# An antibody Fv against a DUF2277 protein, substitution by substitution

The surface this antibody covers is mostly helical and rich in acidic side chains, with a few arginines and small nonpolar residues among them. It belongs to a DUF2277 domain-containing protein from Ilumatobacter sp., and the sequence used may be just one domain. Nothing here is measured: every structure and every effect on binding is a prediction.

Target: MCRNITTLRGLEPAATDEEIEAGARQYVRKITGVQKTSAATEEAFERAVAEITEITTRVIGELPPRKQPPRTEPPLRRLARR

Starting Fv: VH: QVQLVQSGAEVKKPGSSVKVSCKASGGSFSSYTISWVRQAPGQGLEWMGWIITNIRLTNYAQKFQGRVIITADESSNTAYMELNSLKSEDTAVYYCAKRANYLRDGGESESAYALDIWGQGTMVTVSS VL: DIVLTQTPLSLPVSLGDQASISCRSSQSLLLSDGKARLHWYLQKPGQSPKLLIYKESNRFSGVPDRFSGSGSGTDFTLKISRVEAEDLGVYFCSQVLTISRYTFGAGTKLELK

Structure prediction before any mutation:
């Protein structure tokens, strides 16, 4: 389930670092099949999350501003309101 | 100029709770992520958790999960850290600190999640 | 978990000396931009920590150029070219590879001989 992979560009308030990392983490979980890291997988897994987070943050900052906010609210914001 | 001002020192008995406040001024509190970090006497720094103030989303270090509650009140520009079931080893100075938020136009967001503004610290002493 | 080991734990100096403080990470902190996610803080006596260097080598606003940082992904050095009285205190290295976990070194106390 890709709940944390959602549109972040143009959010009000702006996307947080945690929201960007959550998406990156979900992606890495999906492609590697690692749901919970072990001593053997943790270093490679967390490095991948950090790299994808950095790249994603940069792209969101480099793209032109959106004219309209995204239709879908990030899952972390929905959970915080509960 | 952003400032974080914390509540005063407290003396507590084992088994009790403490709630430390951290009031922000000179900026936009709703854009902050506030971390709590403690320092036992003569010891190093230990991260406890953070809160994203405008959406009140929290994340706690595993060591403190179940004992720490971090909250924020936007109307007063104040974050709080409550630590329950206090023990003598919880004696420490407790700091709040602001994480630099990512800013697409550069500046302090380039600090890669560093803690750029710190409160003055609150001494909490737990003794019987 | 990423462990940061600082050496020395205490560094006695005379004013005007060059000082060098080391931090070793149990894992590489280097990302694809060529900079490690290692930061340095100074805690002066009786004060809270203050950010000094971020992302291995970038001086934070207001930090004098006598401070410099360098590293190799796992081994990091903070240098002070000429120690001044206001530089005395405890230096901490810190890592934030992901924002879900901060870790700190045990600190290096820079003090007068």
């Amino acid at each position: 389930m890709c709940r944390n992979i959602t549109t972040l560009r143009g959010l009000e308030p702006a996307a947080t670092d945690e929201e960007i990392e959550a998406g990156a983490r979900q992606y890495v979980r999906k492609i590697t099949g690692v749901q919970k890291t072990s001593a053997a997988t943790e270093e490679a897994f967390e490095r991948a999350v950090a790299e994808i987070t950095e790249i994603t943050t940069r792209v969101i900052g480099e793209l032109p501003p959106r004219k309209q906010p995204p239709r879908t609210e990030p899952p972390l914001r929905r959970l915080a309101r509960r | 100029q952003v400032q974080l001002v914390q509540s005063g020192a407290e003396v507590k008995k084992p088994g009790s709770s403490v709630k430390v406040s951290c009031k922000a001024s000179g900026g936009s509190f709703s854009s902050y992520t506030i971390s709590w970090v403690r320092q036992a006497p003569g010891q190093g720094l230990e991260w406890m958790g953070w809160i994203i103030t405008n959406i009140r989303l929290t994340n706690y270090a595993q060591k403190f999960q179940g004992r720490v509650i971090i909250t924020a009140d936007e109307s007063s520009n104040t974050a709080y850290m409550e630590l329950n079931s206090l023990k003598s080893e919880d004696t420490a100075v407790y700091y709040c600190a602001k994480r630099a938020n990512y800013l697409r136009d550069g500046g302090e967001s380039e600090s890669a999640y560093a803690l750029d503004i710190w409160g003055q610290g609150t001494m909490v002493t737990v003794s019987s | 978990d990423i462990v940061l080991t600082q050496t020395p734990l205490s560094l006695p100096v005379s004013l005007g000396d060059q000082a060098s403080i080391s931090c070793r990470s149990s894992q590489s902190l280097l990302l694809s931009d060529g900079k490690a996610r290692l930061h340095w803080y100074l805690q002066k006596p009786g004060q809270s920590p203050k950010l000094l260097i971020y992302k291995e080598s970038n001086r934070f606003s207001g930090v004098p150029d006598r401070f410099s940082g360098s590293g190799s992904g796992t081994d990091f050095t903070l240098k002070i070219s000429r120690v001044e009285a206001e530089d005395l205190g405890v230096y901490f290295c810190s890592q934030v590879l992901t924002i879900s976990r901060y870790t700190f070194g045990a600190g290096t106390k820079l003090e007068l001989k």

Numbering runs sequentially along each chain. Binder residues carry a VH or VL label, and unlabelled residues are the target's. Each mutant is built on, and compared with, the best design so far, which I call the template.

Initially, VH lies against Thr16, Asp17 and Glu18 and reaches Thr57 and Arg77. In VL, CDR-L1 follows the helix from Glu43 to Glu54, while CDR-L3 spans Glu18, Glu21, Val49 and Ala50.

## VL Arg37Gly

VL Arg37Gly yields a much looser predicted binder. The CDR-L1 arginine forms a salt bridge with Glu54, and the mutant has no reliable docking geometry. Glycine removes a positive charge beside an acidic surface and may also make the loop floppier.

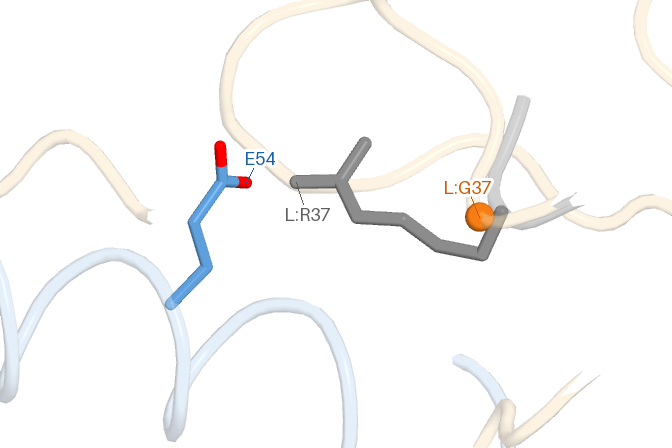
VL Arg37Gly and target Glu54, overlaid on the template's pose, with the old side chain gray, the new one orange and target residues blue. These views use one predicted model apiece and draw its polar contacts as dashes; a bond that most other predictions lack is treated as absent in the text.

## VL Leu31Asn

The binder bearing VL Leu31Asn is predicted to underperform the template badly. The leucine rests against Ala50 and Glu51, and with asparagine no convincing complex emerges. A polar amide is probably a poor cover for an alanine methyl and the hydrocarbon stem of a glutamate.

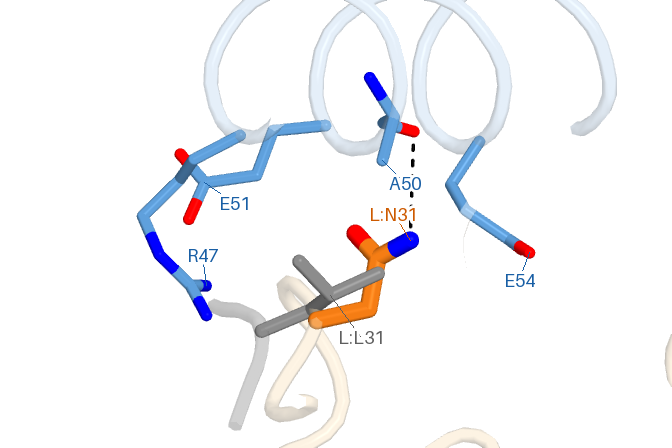
VL Leu31Asn with target Arg47, Ala50, Glu51 and Glu54.

## VL Gln27Leu + VL Leu31Asp + VL Thr98Ala

The predicted verdict on these three substitutions is much weaker binding. They alter the residues touching Glu43 (VL Gln27), Ala50 and Glu51 (VL Leu31), and Glu21, Val49 and Ala50 (VL Thr98), leaving the pose uncertain. Aspartate could repel Glu51 and alanine could leave a gap, but their effects cannot be separated.

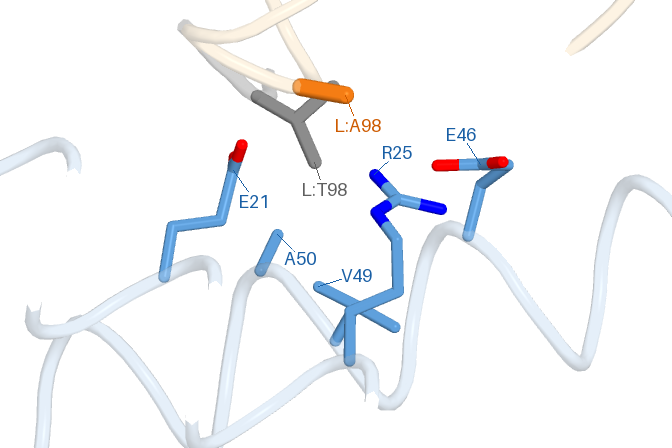
VL Thr98Ala with target Glu21, Arg25, Glu46, Val49 and Ala50.

## VH Leu57Gly + VL Leu31Phe + VL Ser100Asn

This combination gives a looser predicted binder, without a dependable pose. In the template, VH Leu57 only grazes Leu76 and Ala80, as VL Ser100 does Glu21 and Arg25. That makes VL Phe31 a plausible but unproven culprit: its ring is nonpolar, yet may not fit leucine's seat.

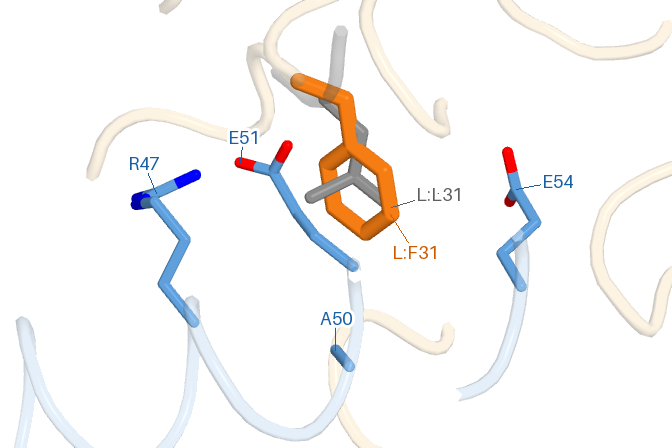
VL Leu31Phe with target Arg47, Ala50, Glu51 and Glu54.

## VH Tyr102Arg + VH Arg104Lys + VL Leu30Gln

The binder bearing these substitutions is expected to perform like the template. In CDR-H3, VH residue 102 trades packing on Thr57 for a salt bridge to Asp17 and a hydrogen bond to the Ala15 backbone. VH residue 104 loses its faint touch on Ala15, while VL Gln30 keeps the backbone hydrogen bond to Arg47. Gains and losses may cancel, and the template stays.

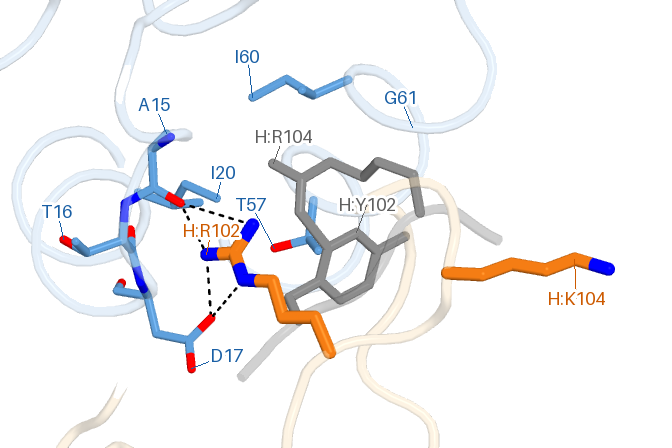
VH Tyr102Arg + VH Arg104Lys with target Ala15, Asp17, Thr57 and neighbours.

## VH Ile52Leu

For VH Ile52Leu, the computed verdict is improved binding, and it becomes the template. This CDR-H2 isoleucine contacts Thr16 and Glu18, whereas leucine contacts only Thr16. The contacts do not explain the gain, though moving the side chain's branch outward may ease the fit.

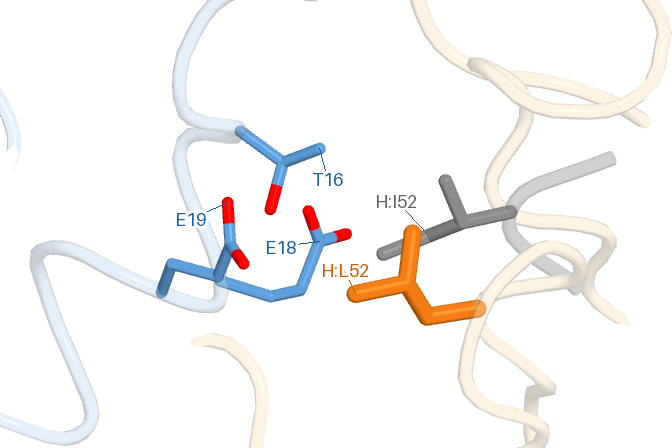
VH Ile52Leu with target Thr16, Glu18 and Glu19.

## VL Gln27Asn + VL Arg101Lys

Applied to the new template, this pair yields a looser predicted binder. VL Asn27 still touches Glu43 and adds a hydrogen bond to it, and VL Lys101 preserves arginine's salt bridge with Glu42. However, VL Ser100 loses a hydrogen bond to Arg25, so these conservative swaps may nudge CDR-L3 out of position.

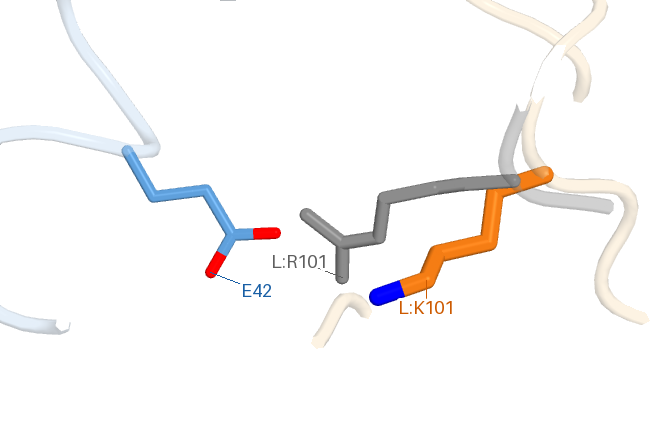
VL Arg101Lys with target Glu42.

## VH Asp105Ser + VH Tyr113Gly

The binder bearing this CDR-H3 pair is predicted to outperform the template, and both substitutions carry forward. VH residue 105 has no stable contact before or after. VH Gly113 gives up tyrosine's packing on Asp17 and hydrogen bond to Glu21, and VH Arg104 leaves Ala14.

Meanwhile, VL Ile99 gains contact with Asp17 and VL Ser100 hydrogen-bonds to Glu21. Removing the ring may let CDR-L3 settle in, and shedding a negative charge may suit this acidic surface. Neither is tested alone.

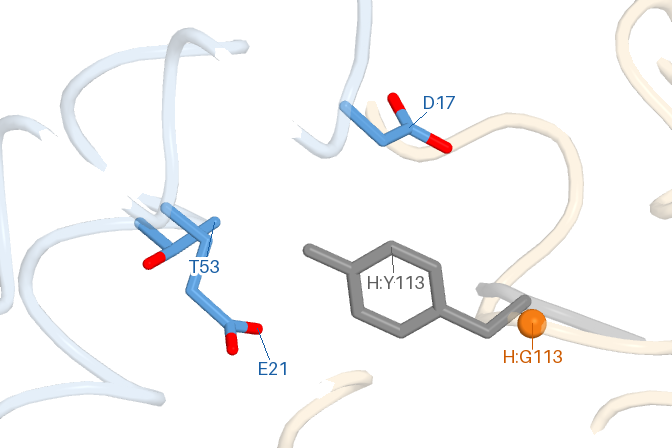
VH Tyr113Gly with target Asp17, Glu21 and Thr53.

## VH Ile55Thr + VH Leu57Lys + VL Ile99Thr

The modelled verdict on this trio is tighter binding, so all three join the template. VH residue 55 shifts from Arg77 and Ala80 to Leu76 and Arg77. VH residue 57 stays peripheral, brushing Asn4 and Ala22 instead of Glu18 and Leu76.

VL Thr99 lets go of Asp17 but keeps isoleucine's packing on Glu18 and Glu21 and its backbone bond to Glu21, adding a hydroxyl hydrogen bond there. VL Thr98 and VL Ser100 shift contacts from Glu21 to Glu46, and VH Leu52 leaves Thr16. A hydroxyl among carboxylates is an attractive explanation, but the credit is shared.

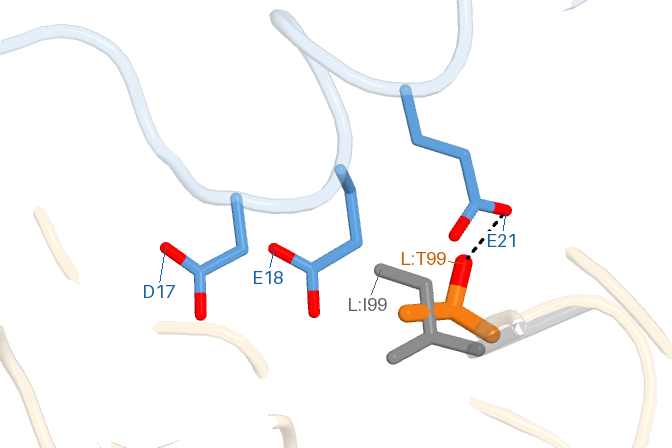
VL Ile99Thr with target Asp17, Glu18 and Glu21.

## VL Asp33Leu + VL Arg37Ile

These CDR-L1 substitutions yield a far looser predicted binder. VL Asp33 sits against the like-charged Glu54, whereas leucine packs on Glu54, Ile55 and Arg58 and makes backbone hydrogen bonds to Glu54 and Arg58. VL residue 37 loses its now marginal contact with Glu54, and VL Ser100 loses its bond to Glu46.

The new contacts look favorable and do not explain the drop. Both mutants lacking VL Arg37 fare badly, hinting that it supports the loop or balances charge.

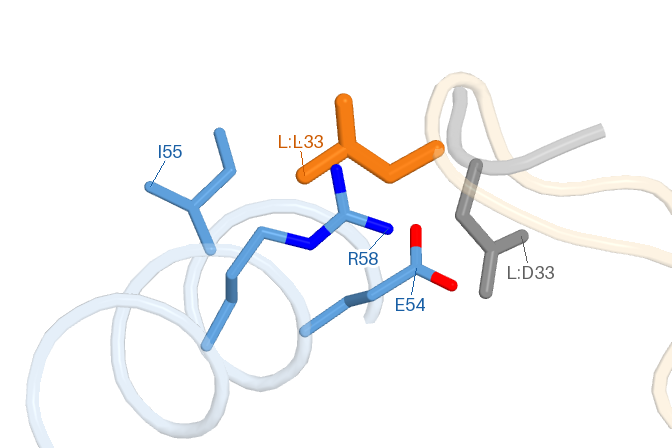
VL Asp33Leu with target Glu54, Ile55 and Arg58.

## VH Ser30Arg + VH Gly113Arg + VL Leu29Ile

The binder bearing this set is predicted to underperform the template. VH Arg30 packs against Pro13, which serine only skims, and VH Arg113 forms a salt bridge with Glu21 where glycine just brushes Asp17. VL residue 29 remains marginal at Arg47, and VL Arg37 regains its Glu54 bridge. The contacts offer no clear cause, although refilling VH position 113 may crowd CDR-L3.

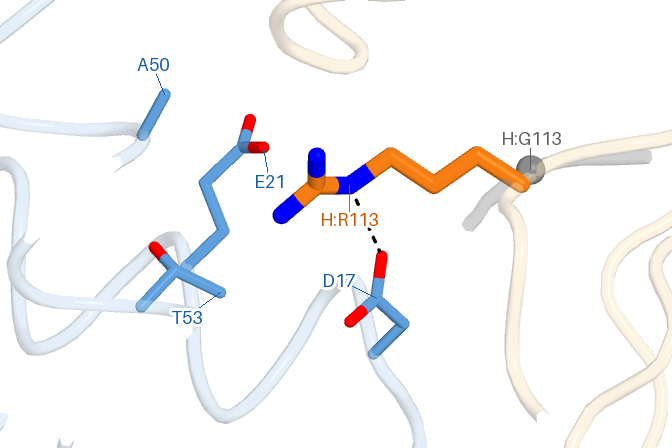
VH Gly113Arg with target Asp17, Glu21, Ala50 and Thr53.

## VL Leu29Tyr

Predicted binding with VL Leu29Tyr is greatly worsened. Leucine hardly touches Arg47, while tyrosine reaches Glu43 and the pose moves. VL Gln27 leaves Glu43, VL Asp33 stops packing on Glu54, and VL Thr98 loses its hydrogen bond to Glu46. Gains for VH Tyr102 at Thr57 and VL Arg37 at Glu54 do not compensate. The leucine probably helps shape CDR-L1.

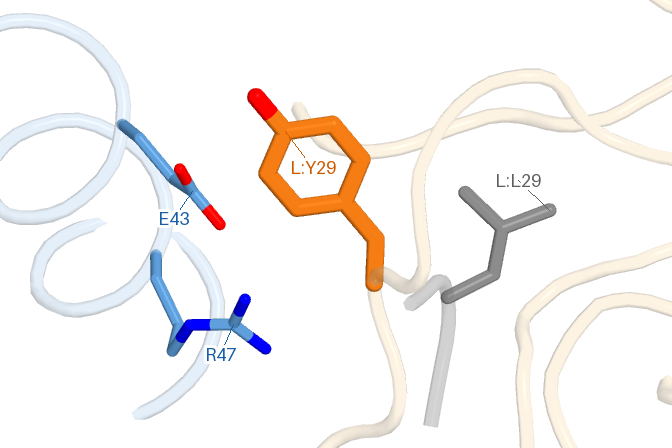
VL Leu29Tyr with target Glu43 and Arg47.

## VL Leu29Gly + VL Leu31Gln

This pair yields a much looser predicted binder with no trustworthy pose. Glycine may destabilize the loop near Arg47, while glutamine puts an amide where leucine covers Ala50 and Glu51. Either could be responsible.

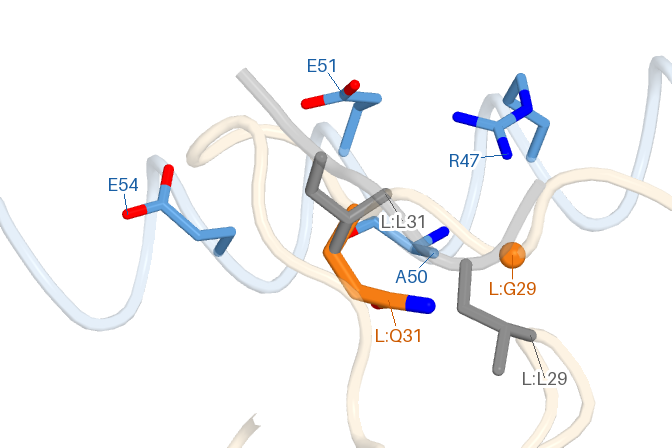
VL Leu29Gly + VL Leu31Gln, overlaid on the template's pose, with target Arg47, Ala50, Glu51 and Glu54.

## VL Thr98Asp

The binder bearing VL Thr98Asp is predicted to fall far behind the template, and its docking is uncertain. Threonine hydrogen-bonds to Glu46 and nestles against Glu46, Val49 and Ala50. Aspartate lacks both the hydroxyl and the methyl, and probably repels Glu46.

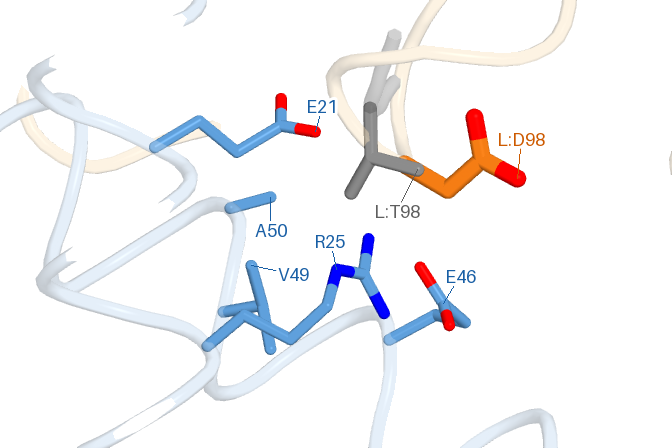
VL Thr98Asp, overlaid on the template's pose, with target Glu21, Arg25, Glu46, Val49 and Ala50.

## VL Ser100Gln

Computed binding with VL Ser100Gln holds steady, and the template is kept. Serine's hydrogen bond to Glu46 gives way to glutamine packing on Arg25, while VH Leu52 regains Thr16. That particular bond appears replaceable.

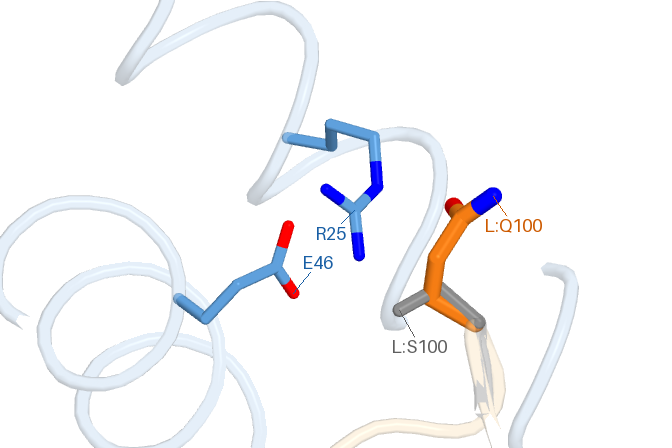
VL Ser100Gln with target Arg25 and Glu46.

## VH Thr33His

VH Thr33His yields a looser predicted binder. Both residues at this CDR-H1 position pack on and hydrogen-bond to Glu18, so contact type does not explain the loss. The larger ring may simply fit less comfortably.

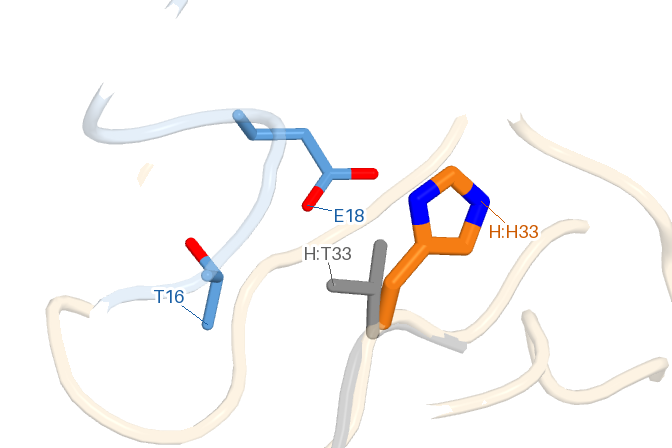
VH Thr33His with target Thr16 and Glu18.

## VH Arg56Phe + VL Leu31Gly + VL Thr98Ile

The binder bearing these substitutions is predicted to trail the template by a wide margin, with no credible pose. They remove the side chains that bond to the Ala80 backbone (VH Arg56), cover Ala50 and Glu51 (VL Leu31), and bond to Glu46 (VL Thr98). Any of these losses could contribute.

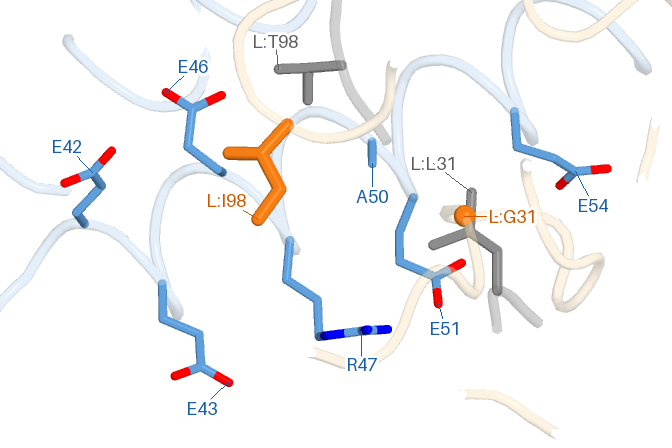
VL Leu31Gly + VL Thr98Ile, overlaid on the template's pose, with target Glu46, Ala50, Glu51 and neighbours.

## The resulting design

The best design carries VH Ile52Leu + VH Ile55Thr + VH Leu57Lys + VH Asp105Ser + VH Tyr113Gly + VL Ile99Thr. It is predicted to bind far better than the starting Fv, with a confidently modelled interface.

Final Fv: VH: QVQLVQSGAEVKKPGSSVKVSCKASGGSFSSYTISWVRQAPGQGLEWMGWILTNTRKTNYAQKFQGRVIITADESSNTAYMELNSLKSEDTAVYYCAKRANYLRSGGESESAGALDIWGQGTMVTVSS VL: DIVLTQTPLSLPVSLGDQASISCRSSQSLLLSDGKARLHWYLQKPGQSPKLLIYKESNRFSGVPDRFSGSGSGTDFTLKISRVEAEDLGVYFCSQVLTTSRYTFGAGTKLELK

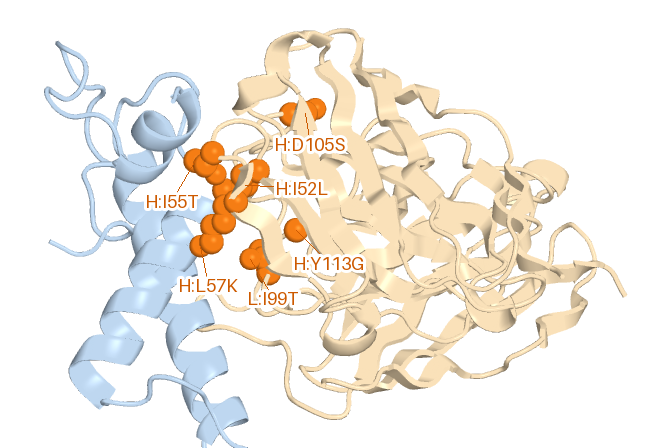
The final complex, with the target pale blue, the binder pale orange and the changed side chains as orange spheres.

## What this target wants

The predictions favor close, modestly sized side chains over the helix around Ala50: leucine at VL 31 and threonine at VL 98, whose hydroxyl reaches Glu46. VL Leu97 adds cover for Ala50, VL Ser28 and VL Leu30 hold Arg47 through their backbones, and VL Ser32 bonds to Glu51. VL Leu29 and VL Arg37 seem worth keeping despite little direct contact.

At the acidic patch of Asp17, Glu18 and Glu21, the favored design combines hydroxyls (VH Thr33, VH Ser111, VL Thr99), salt bridges from VH Arg99, and packing by VH Trp50 and VH Leu52. Glycine at VH 113 may leave useful room. VH Thr55 and VH Arg56 hold the edge from Leu76 to Ala80, while VL 100 accepts serine or glutamine.

The predictions argue against asparagine at VL 31, aspartate at VL 98, glycine at VL 37, and rings at VL 29 or VH 33. An extra salt bridge or hydrogen bond is not enough to justify a substitution here, since several mutants gain one without any predicted benefit.